Mutating a nanobody against a Streptomyces SsgA family regulator

The target is an SsgA family sporulation/cell division regulator from Streptomyces.

Target sequence: MSVVEQYARAHVVTDSPEAEDAVPVLLRYDSEADPLSVHVNLPGLHEGPHDWEFSRDLMERGLSVPATSGGVSIWPCGRVQAVIEFHSAEGVEVMQFDSHALLRFLRRTYTAGAPVGR

Starting nanobody sequence, with each chain numbered sequentially: QVQLVESGGGLVQAGGSLRLSCAASGRTSIINTMAWFRQAPGKEREFVAAVTRGGSTEYADSVKGRFTISRDNAKNTVFLQMNSLKPEDTAVYYCAATVLPLALGLELFYDYWGQGTQVTVSS

The two are predicted to dock like this:
């Protein structure tokens, strides 16, 4: 019953990162359907796969140290930003997020199904 | 809402020991990892130690072998046993907590903080 959805602003990383526009990225977690994974949806602006699934643990670890699993790599960038690389047959999409937004999402995934009043 | 309250700070001579305690109250069922940070005057707050609900621990290099973190899950209390104290251990010690299940040493991962307890180590 615990579905967590959150939009986060991301910047597509190019040779000139100051030139790219921010895009909304949908973060999704469903504890009943897939309690170990998170989904990142890249709507409308991506030629390759739009929905990416990877472990919640990968996102947690990637916010602290570089971490890779399957086609997804995550690492911290500076003090408050994180980079996610999405590797597919069509190429690599590199997106930069505010670490606080990703952490807020993660915290929500751990609290959405918790018993109230304990 | 989670509240954290530290106790056990004080003045101690170099080479001595102190035991800090931190009790969590409120919606404590959501807490996984509890940690200690410290801040000396004029410095950034730095990680000391963390322990997950499952018992996994992490320590800053500067305190390994001297400090031991432990917890009582039933009482939602975390402890820091500080041995062989040095003047550079002088700081305000803060208890922190997060819902995340990893013993992470980064301040940004902790969203609940106590008010701090002073530890002063004299020569």
């Amino acid at each position: 019953m615990s579905v967590v959805e959150q939009y986060a602003r991301a910047h597509v990383v190019t040779d000139s990162p100051e030139a790219e526009d921010a895009v909304p990225v949908l973060l999704r977690y469903d504890s009943e359907a897939d309690p170990l994974s998170v989904h990142v949806n890249l709507p409308g602006l991506h030629e390759g796969p739009h929905d990416w699934e990877f472990s919640r643990d990968l996102m947690e670890r990637g916010l602290s140290v570089p971490a890779t699993s399957g086609g997804v790599s995550i690492w911290p960038c500076g003090r408050v930003q994180a980079v996610i690389e999405f590797h597919s047959a069509e190429g690599v999409e590199v997106m930069q997020f505010d670490s606080h937004a990703l952490l807020r999402f993660l915290r929500r995934t751990y609290t959405a199904g918790a018993p109230v009043g304990r | 809402q989670v509240q954290l309250v530290e106790s056990g700070g004080g003045l101690v001579q170099a080479g001595g020991s102190l035991r800090l305690s931190c009790a969590a109250s409120g919606r404590t069922s959501i807490i996984n990892t509890m940690a200690w940070f410290r801040q000396a005057p004029g410095k950034e707050r730095e990680f000391v130690a963390a322990v997950t609900r499952g018992g996994s621990t992490e320590y800053a290099d500067s305190v390994k072998g001297r400090f031991t973190i432990s917890r009582d899950n039933a009482k939602n209390t975390v402890f820091l046993q500080m041995n062989s104290l040095k003047p550079e251990d002088t700081a305000v010690y803060y208890c922190a907590a997060t819902v995340l299940p990893l013993a992470l040493g980064l301040e940004l991962f902790y969203d609940y903080w106590g008010q701090g307890t002073q530890v002063t180590v004299s020569s």

Every structure and outcome here is a computational prediction, not a laboratory measurement.

(1) The first candidate makes D111G in the starting design, which serves as the parent, meaning the best design so far. Binder Asp111, in the CDR3 loop, lies against target Arg107 and forms a salt bridge with it. By the prediction, D111G probably impairs binding. The variant cannot be placed reliably on the target, so its contacts are unknown, but glycine has no charge to offer the arginine and may also loosen the loop.

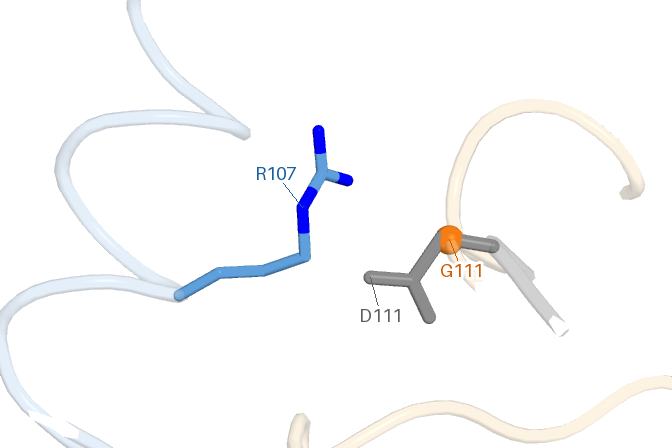
D111G beside target Arg107, with the old side chain in gray, the new one in orange and the target in blue. Each close-up shows one of several predicted models, with close polar atoms joined by dashes; some don't hold up in repeat predictions, and the text doesn't count them.

(2) F109Y adds a hydroxyl to binder Phe109, a CDR3 residue that rests on target Leu63, Ser64 and Leu103 and hydrogen bonds through its backbone to target Arg107. The computed binding outlook is likely negative. No dependable structure emerges, though a plausible reason is that a polar hydroxyl is costly to bury among leucines.

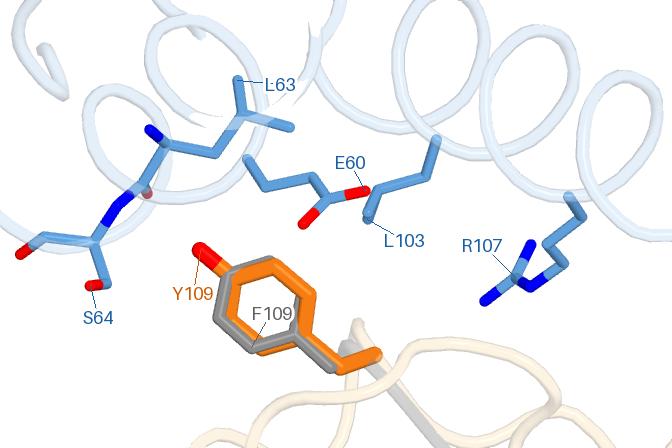
F109Y with target Glu60, Leu63, Ser64, Leu103 and Arg107.

(3) L108Y replaces the neighboring binder residue, Leu108, whose side chain meets target His100 and Leu103 and whose backbone hydrogen bonds to target Arg107. Our calculations indicate that L108Y strongly disfavors complex formation. The binding arrangement becomes uncertain; perhaps a long, rigid phenol cannot fit where the compact leucine sits.

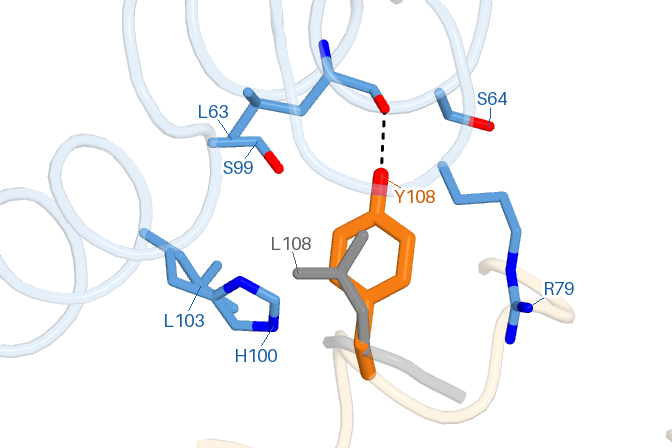
L108Y with target Leu63, Ser64, Arg79, Ser99, His100 and Leu103.

(4) L100Y changes binder Leu100, which lies earlier in CDR3 and leans on target Tyr110. The predicted consequence for complex formation is a large loss. There are no trustworthy new contacts to explain it, but tyrosine brings both bulk and polarity, either of which could disturb a close hydrophobic fit.

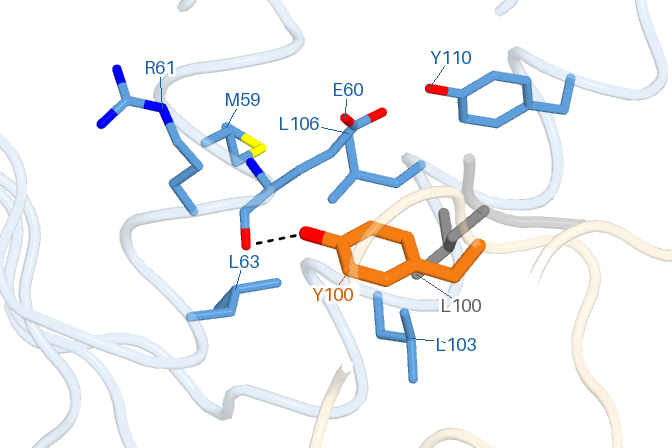
L100Y with target Met59, Glu60, Arg61, Leu63, Leu103, Leu106 and Tyr110.

(5) L100F puts a ring without a hydroxyl in place of the same binder leucine, next to target Tyr110. Judged against the parent, L100F is expected to diminish binding. This complex is also unresolved. Since the penalty is smaller than with tyrosine, the ring itself seems unwelcome, and the hydroxyl appears to add a further cost.

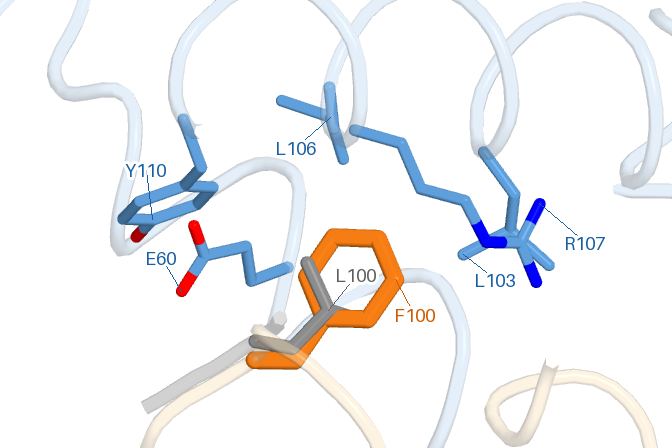
L100F with target Glu60, Leu103, Leu106, Arg107 and Tyr110.

(6) Y110H alters the binder's own Tyr110, a CDR3 residue that only grazes target Arg107. The variant is predicted to bind far less tightly than the parent. It has no well-defined position on the target, and so faint an original contact does not explain the loss. The tyrosine may instead support the shape of CDR3.

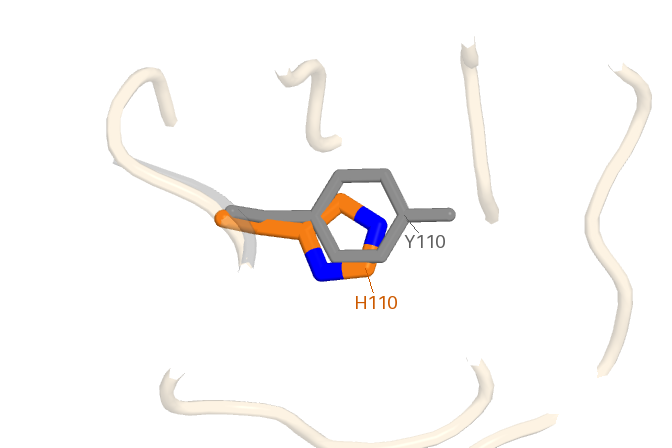
Y110H in the binder, with no target residue near enough to be drawn.

(7) F109I exchanges the ring of binder Phe109, which covers target Leu63, Ser64 and Leu103, for a branched aliphatic side chain. As modelled, F109I probably impairs binding severely. No reliable contacts can be read from the result. Taken with F109Y, it suggests that this patch needs a side chain that is flat as well as nonpolar.

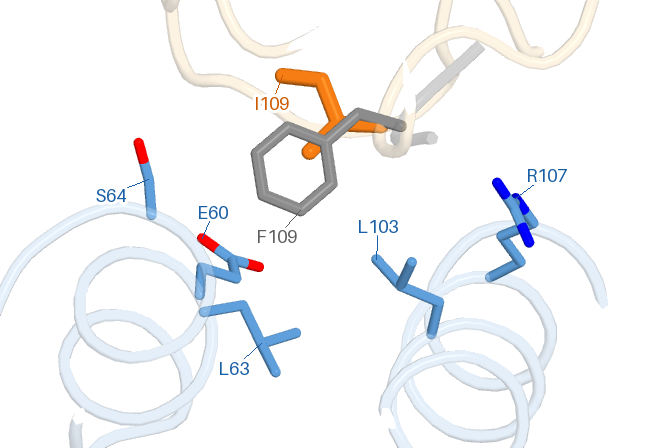
F109I with target Glu60, Leu63, Ser64, Leu103 and Arg107.

(8) D111W places an indole where binder Asp111 pairs with target Arg107. The predicted binding outlook is strongly negative, and the calculation settles on no clear complex. Tryptophan can stack against arginine, but here that possibility apparently does not make up for the lost charge.

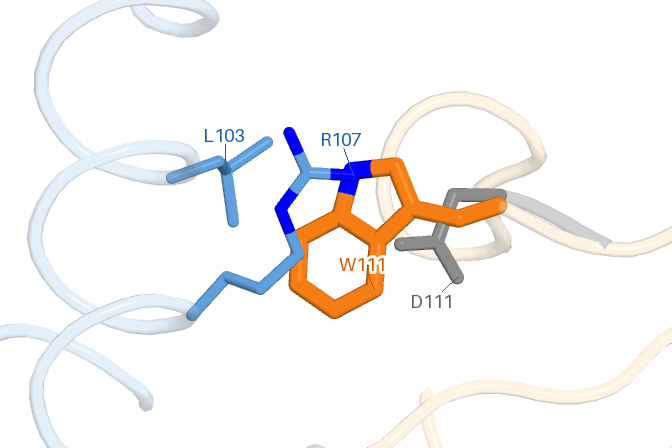
D111W with target Leu103 and Arg107.

(9) P101Q replaces binder Pro101, which sits in CDR3 against target Glu60 and Tyr110. Our calculations indicate that P101Q favors complex formation, and this candidate becomes the parent. Gln101 keeps the contact with target Tyr110, and the backbones of binder Gln101 and Leu102 now hydrogen bond to target Glu60. In CDR1, binder Arg27 also comes to rest on target Val116. Proline lacks a backbone NH and restricts the chain, so its removal probably lets the loop turn amide donors toward the carboxylate.

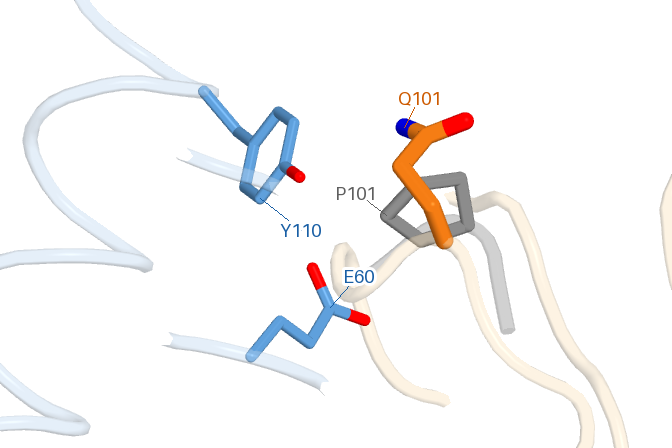
P101Q with target Glu60 and Tyr110.

(10) D111S, made in the parent carrying P101Q, substitutes a small, neutral, polar residue for binder Asp111, the salt bridge partner of target Arg107. The computed effect on complex formation is a large loss. The variant's placement is too uncertain to inspect, but a hydroxyl seems a poor substitute for a carboxylate, in keeping with the glycine and tryptophan results.

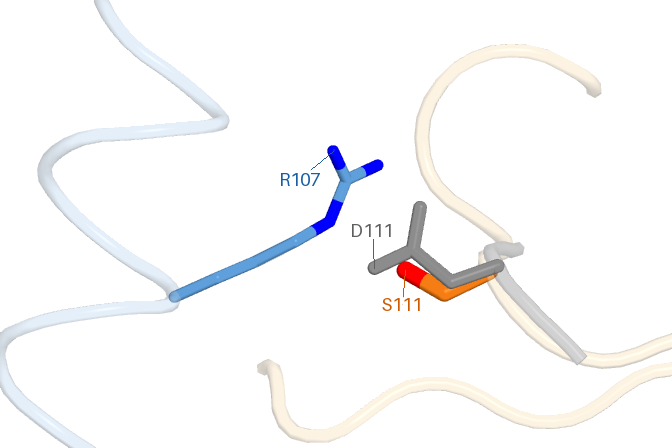
D111S with target Arg107.

(11) Y110T puts a small, branched side chain in place of binder Tyr110, which makes only glancing contact with target Arg107. Compared with the parent, Y110T confers greatly diminished predicted binding. No credible arrangement is found, and again the contacts offer no explanation. As neither histidine nor threonine serves, the large tyrosine ring may be needed within the nanobody itself.

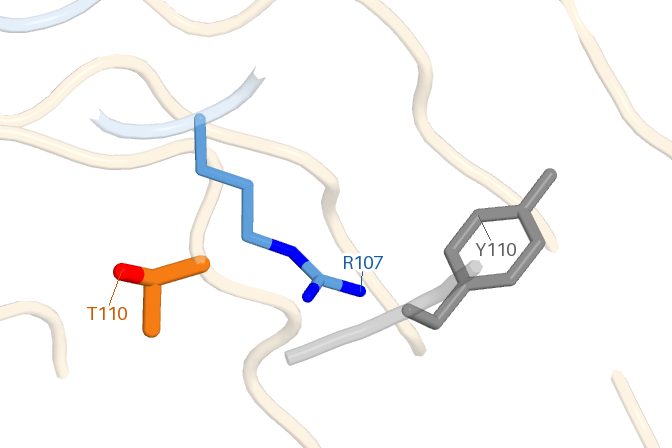
Y110T, laid onto the earlier design's pose, with target Arg107.

(12) Q101S shortens binder Gln101, which touches target Tyr110 and donates a backbone hydrogen bond to target Glu60. The variant is expected to bind about as tightly as the parent, so Gln101 stays. Ser101 preserves those contacts and adds hydrogen bonds to the same target residues, while binder Leu100 gains contact with target Leu106. The added bonds may merely replace bonds to water. What seems to matter is the backbone NH that glutamine and serine share and proline lacks.

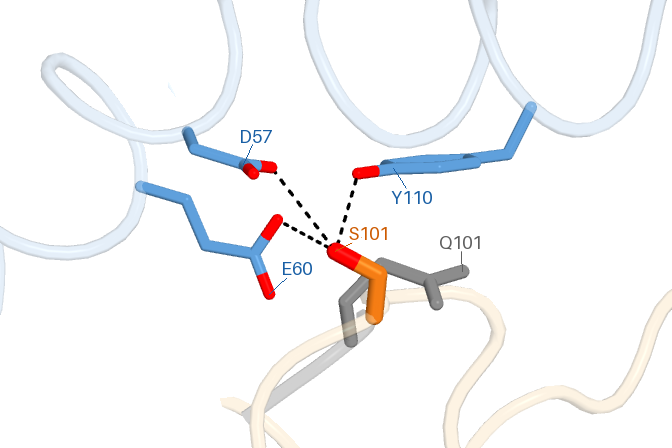
Q101S with target Asp57, Glu60 and Tyr110.

(13) L104H changes binder Leu104, a CDR3 residue with no consistent contact with the target. According to the calculation, L104H probably improves binding, and it joins P101Q in the parent. His104 lies against target Glu60 and hydrogen bonds to it. Elsewhere, binder Val99 gains contact with target Thr111, while binder Arg27 loses a hydrogen bond to that threonine's backbone. The likely benefit is that an imidazole can donate a hydrogen bond to the carboxylate, which a leucine side chain cannot.

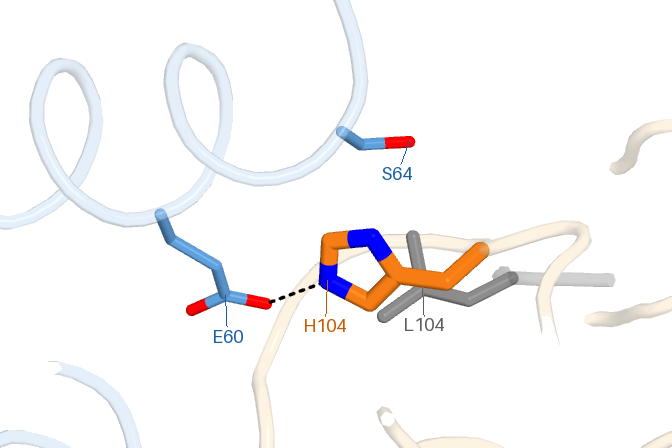
L104H with target Glu60 and Ser64.

(14) L100F is now made in the parent carrying P101Q and L104H, where binder Leu100 nestles against target Glu60, Leu106 and Tyr110. The modelled consequence for complex formation is a loss, and leucine is retained. Phe100 keeps those neighbors and also reaches target Leu103 and Arg107, but binder Ile30 in CDR1 parts from target Thr111. The larger ring may shift how the nanobody sits, so touching more of the target need not mean fitting it better.

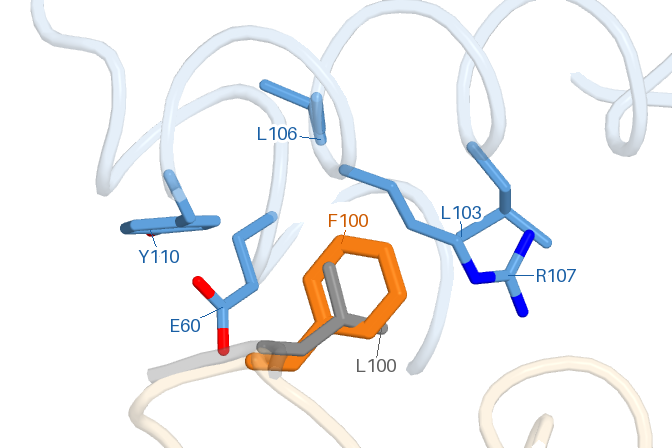
L100F with target Glu60, Leu103, Leu106, Arg107 and Tyr110.

(15) D111E adds a methylene to binder Asp111, which lies against target Arg107 in a salt bridge. Judged against the parent, D111E is predicted to improve binding, and it is carried forward. Glu111 maintains both the packing and the salt bridge, and binder Leu100 now also touches target Arg107. The longer acid may pair with the arginine in a more relaxed geometry, letting the loop close around it.

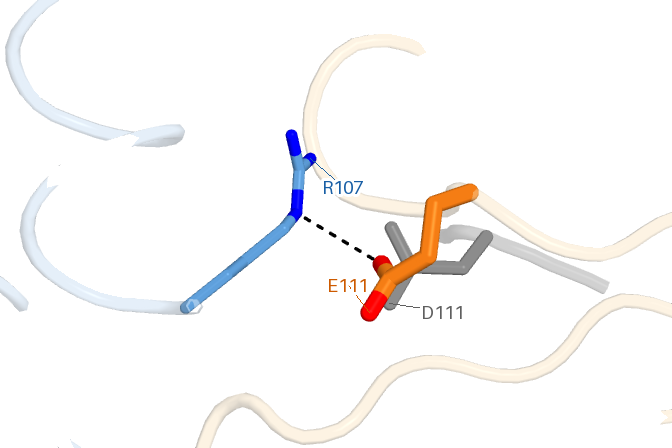
D111E with target Arg107.

(16) E111W introduces tryptophan in place of binder Glu111, which contacts target Arg107 and balances its charge. The variant is computed to bind far less tightly than the parent, which keeps Glu111. Trp111 lies on target Leu103 and Arg107, and binder Tyr112 gains a hydrogen bond to the arginine. However, the salt bridge is gone, binder Leu100 leaves the arginine, and binder Leu108 loses both its contact with target His100 and its backbone bond to target Arg107. The indole appears to disrupt the surrounding network as well as removing the charge.

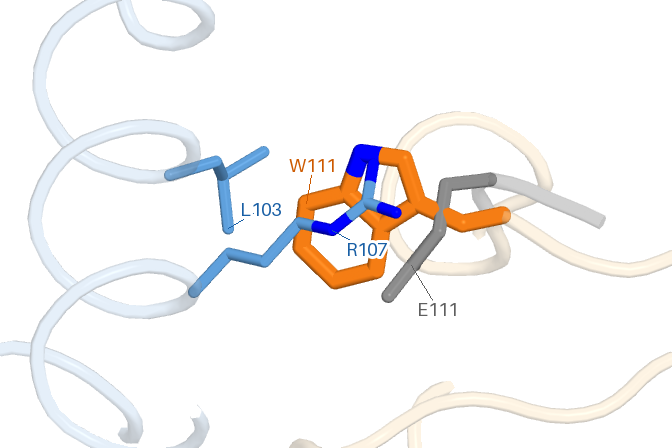
E111W with target Leu103 and Arg107.

The best design overall is candidate 15, which combines P101Q, L104H and D111E. It is predicted to bind far better than the starting nanobody, and its interface is modelled with confidence.

Final sequence: QVQLVESGGGLVQAGGSLRLSCAASGRTSIINTMAWFRQAPGKEREFVAAVTRGGSTEYADSVKGRFTISRDNAKNTVFLQMNSLKPEDTAVYYCAATVLQLAHGLELFYEYWGQGTQVTVSS

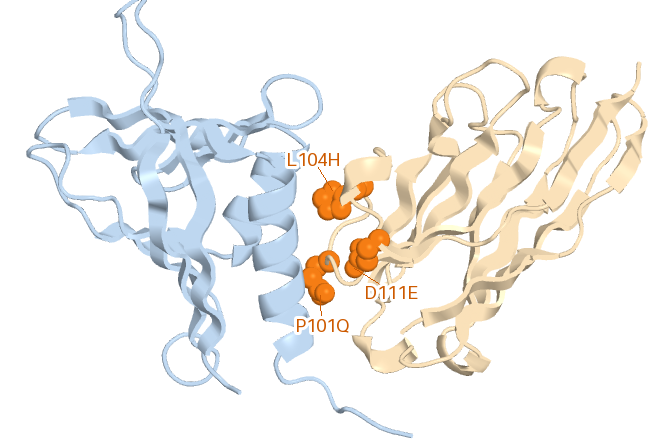
The whole final complex, with the target in pale blue, the binder in pale orange and the side chains from P101Q, L104H and D111E as orange spheres.

The predictions favor a binder whose CDR3 satisfies Arg107 and Glu60 on the target's helices and covers the nonpolar surface nearby. Target Arg107 calls for an acid at binder position 111, preferably glutamate, together with backbone hydrogen bonds from binder residues 108 and 109. Target Glu60 calls for donors: the backbone of binder residues 101 and 102, with glutamine or serine about equally suitable at 101, and histidine at 104.

For the nonpolar surface, the predictions favor keeping binder Leu100 against target Leu106 and Tyr110, binder Leu108 against target His100 and Leu103, and binder Phe109 against target Leu63, Ser64 and Leu103. Binder Tyr110 is also best kept, despite its marginal contact. Binder Arg27, Ile30 and Val99 contribute further contacts, as does framework Glu44 through a salt bridge to target Arg79, but no mutation tests them. The changes to avoid, by these predictions, are a neutral residue at binder position 111, proline at 101, phenylalanine or tyrosine at 100, tyrosine at 108, tyrosine or isoleucine at 109, and histidine or threonine at 110.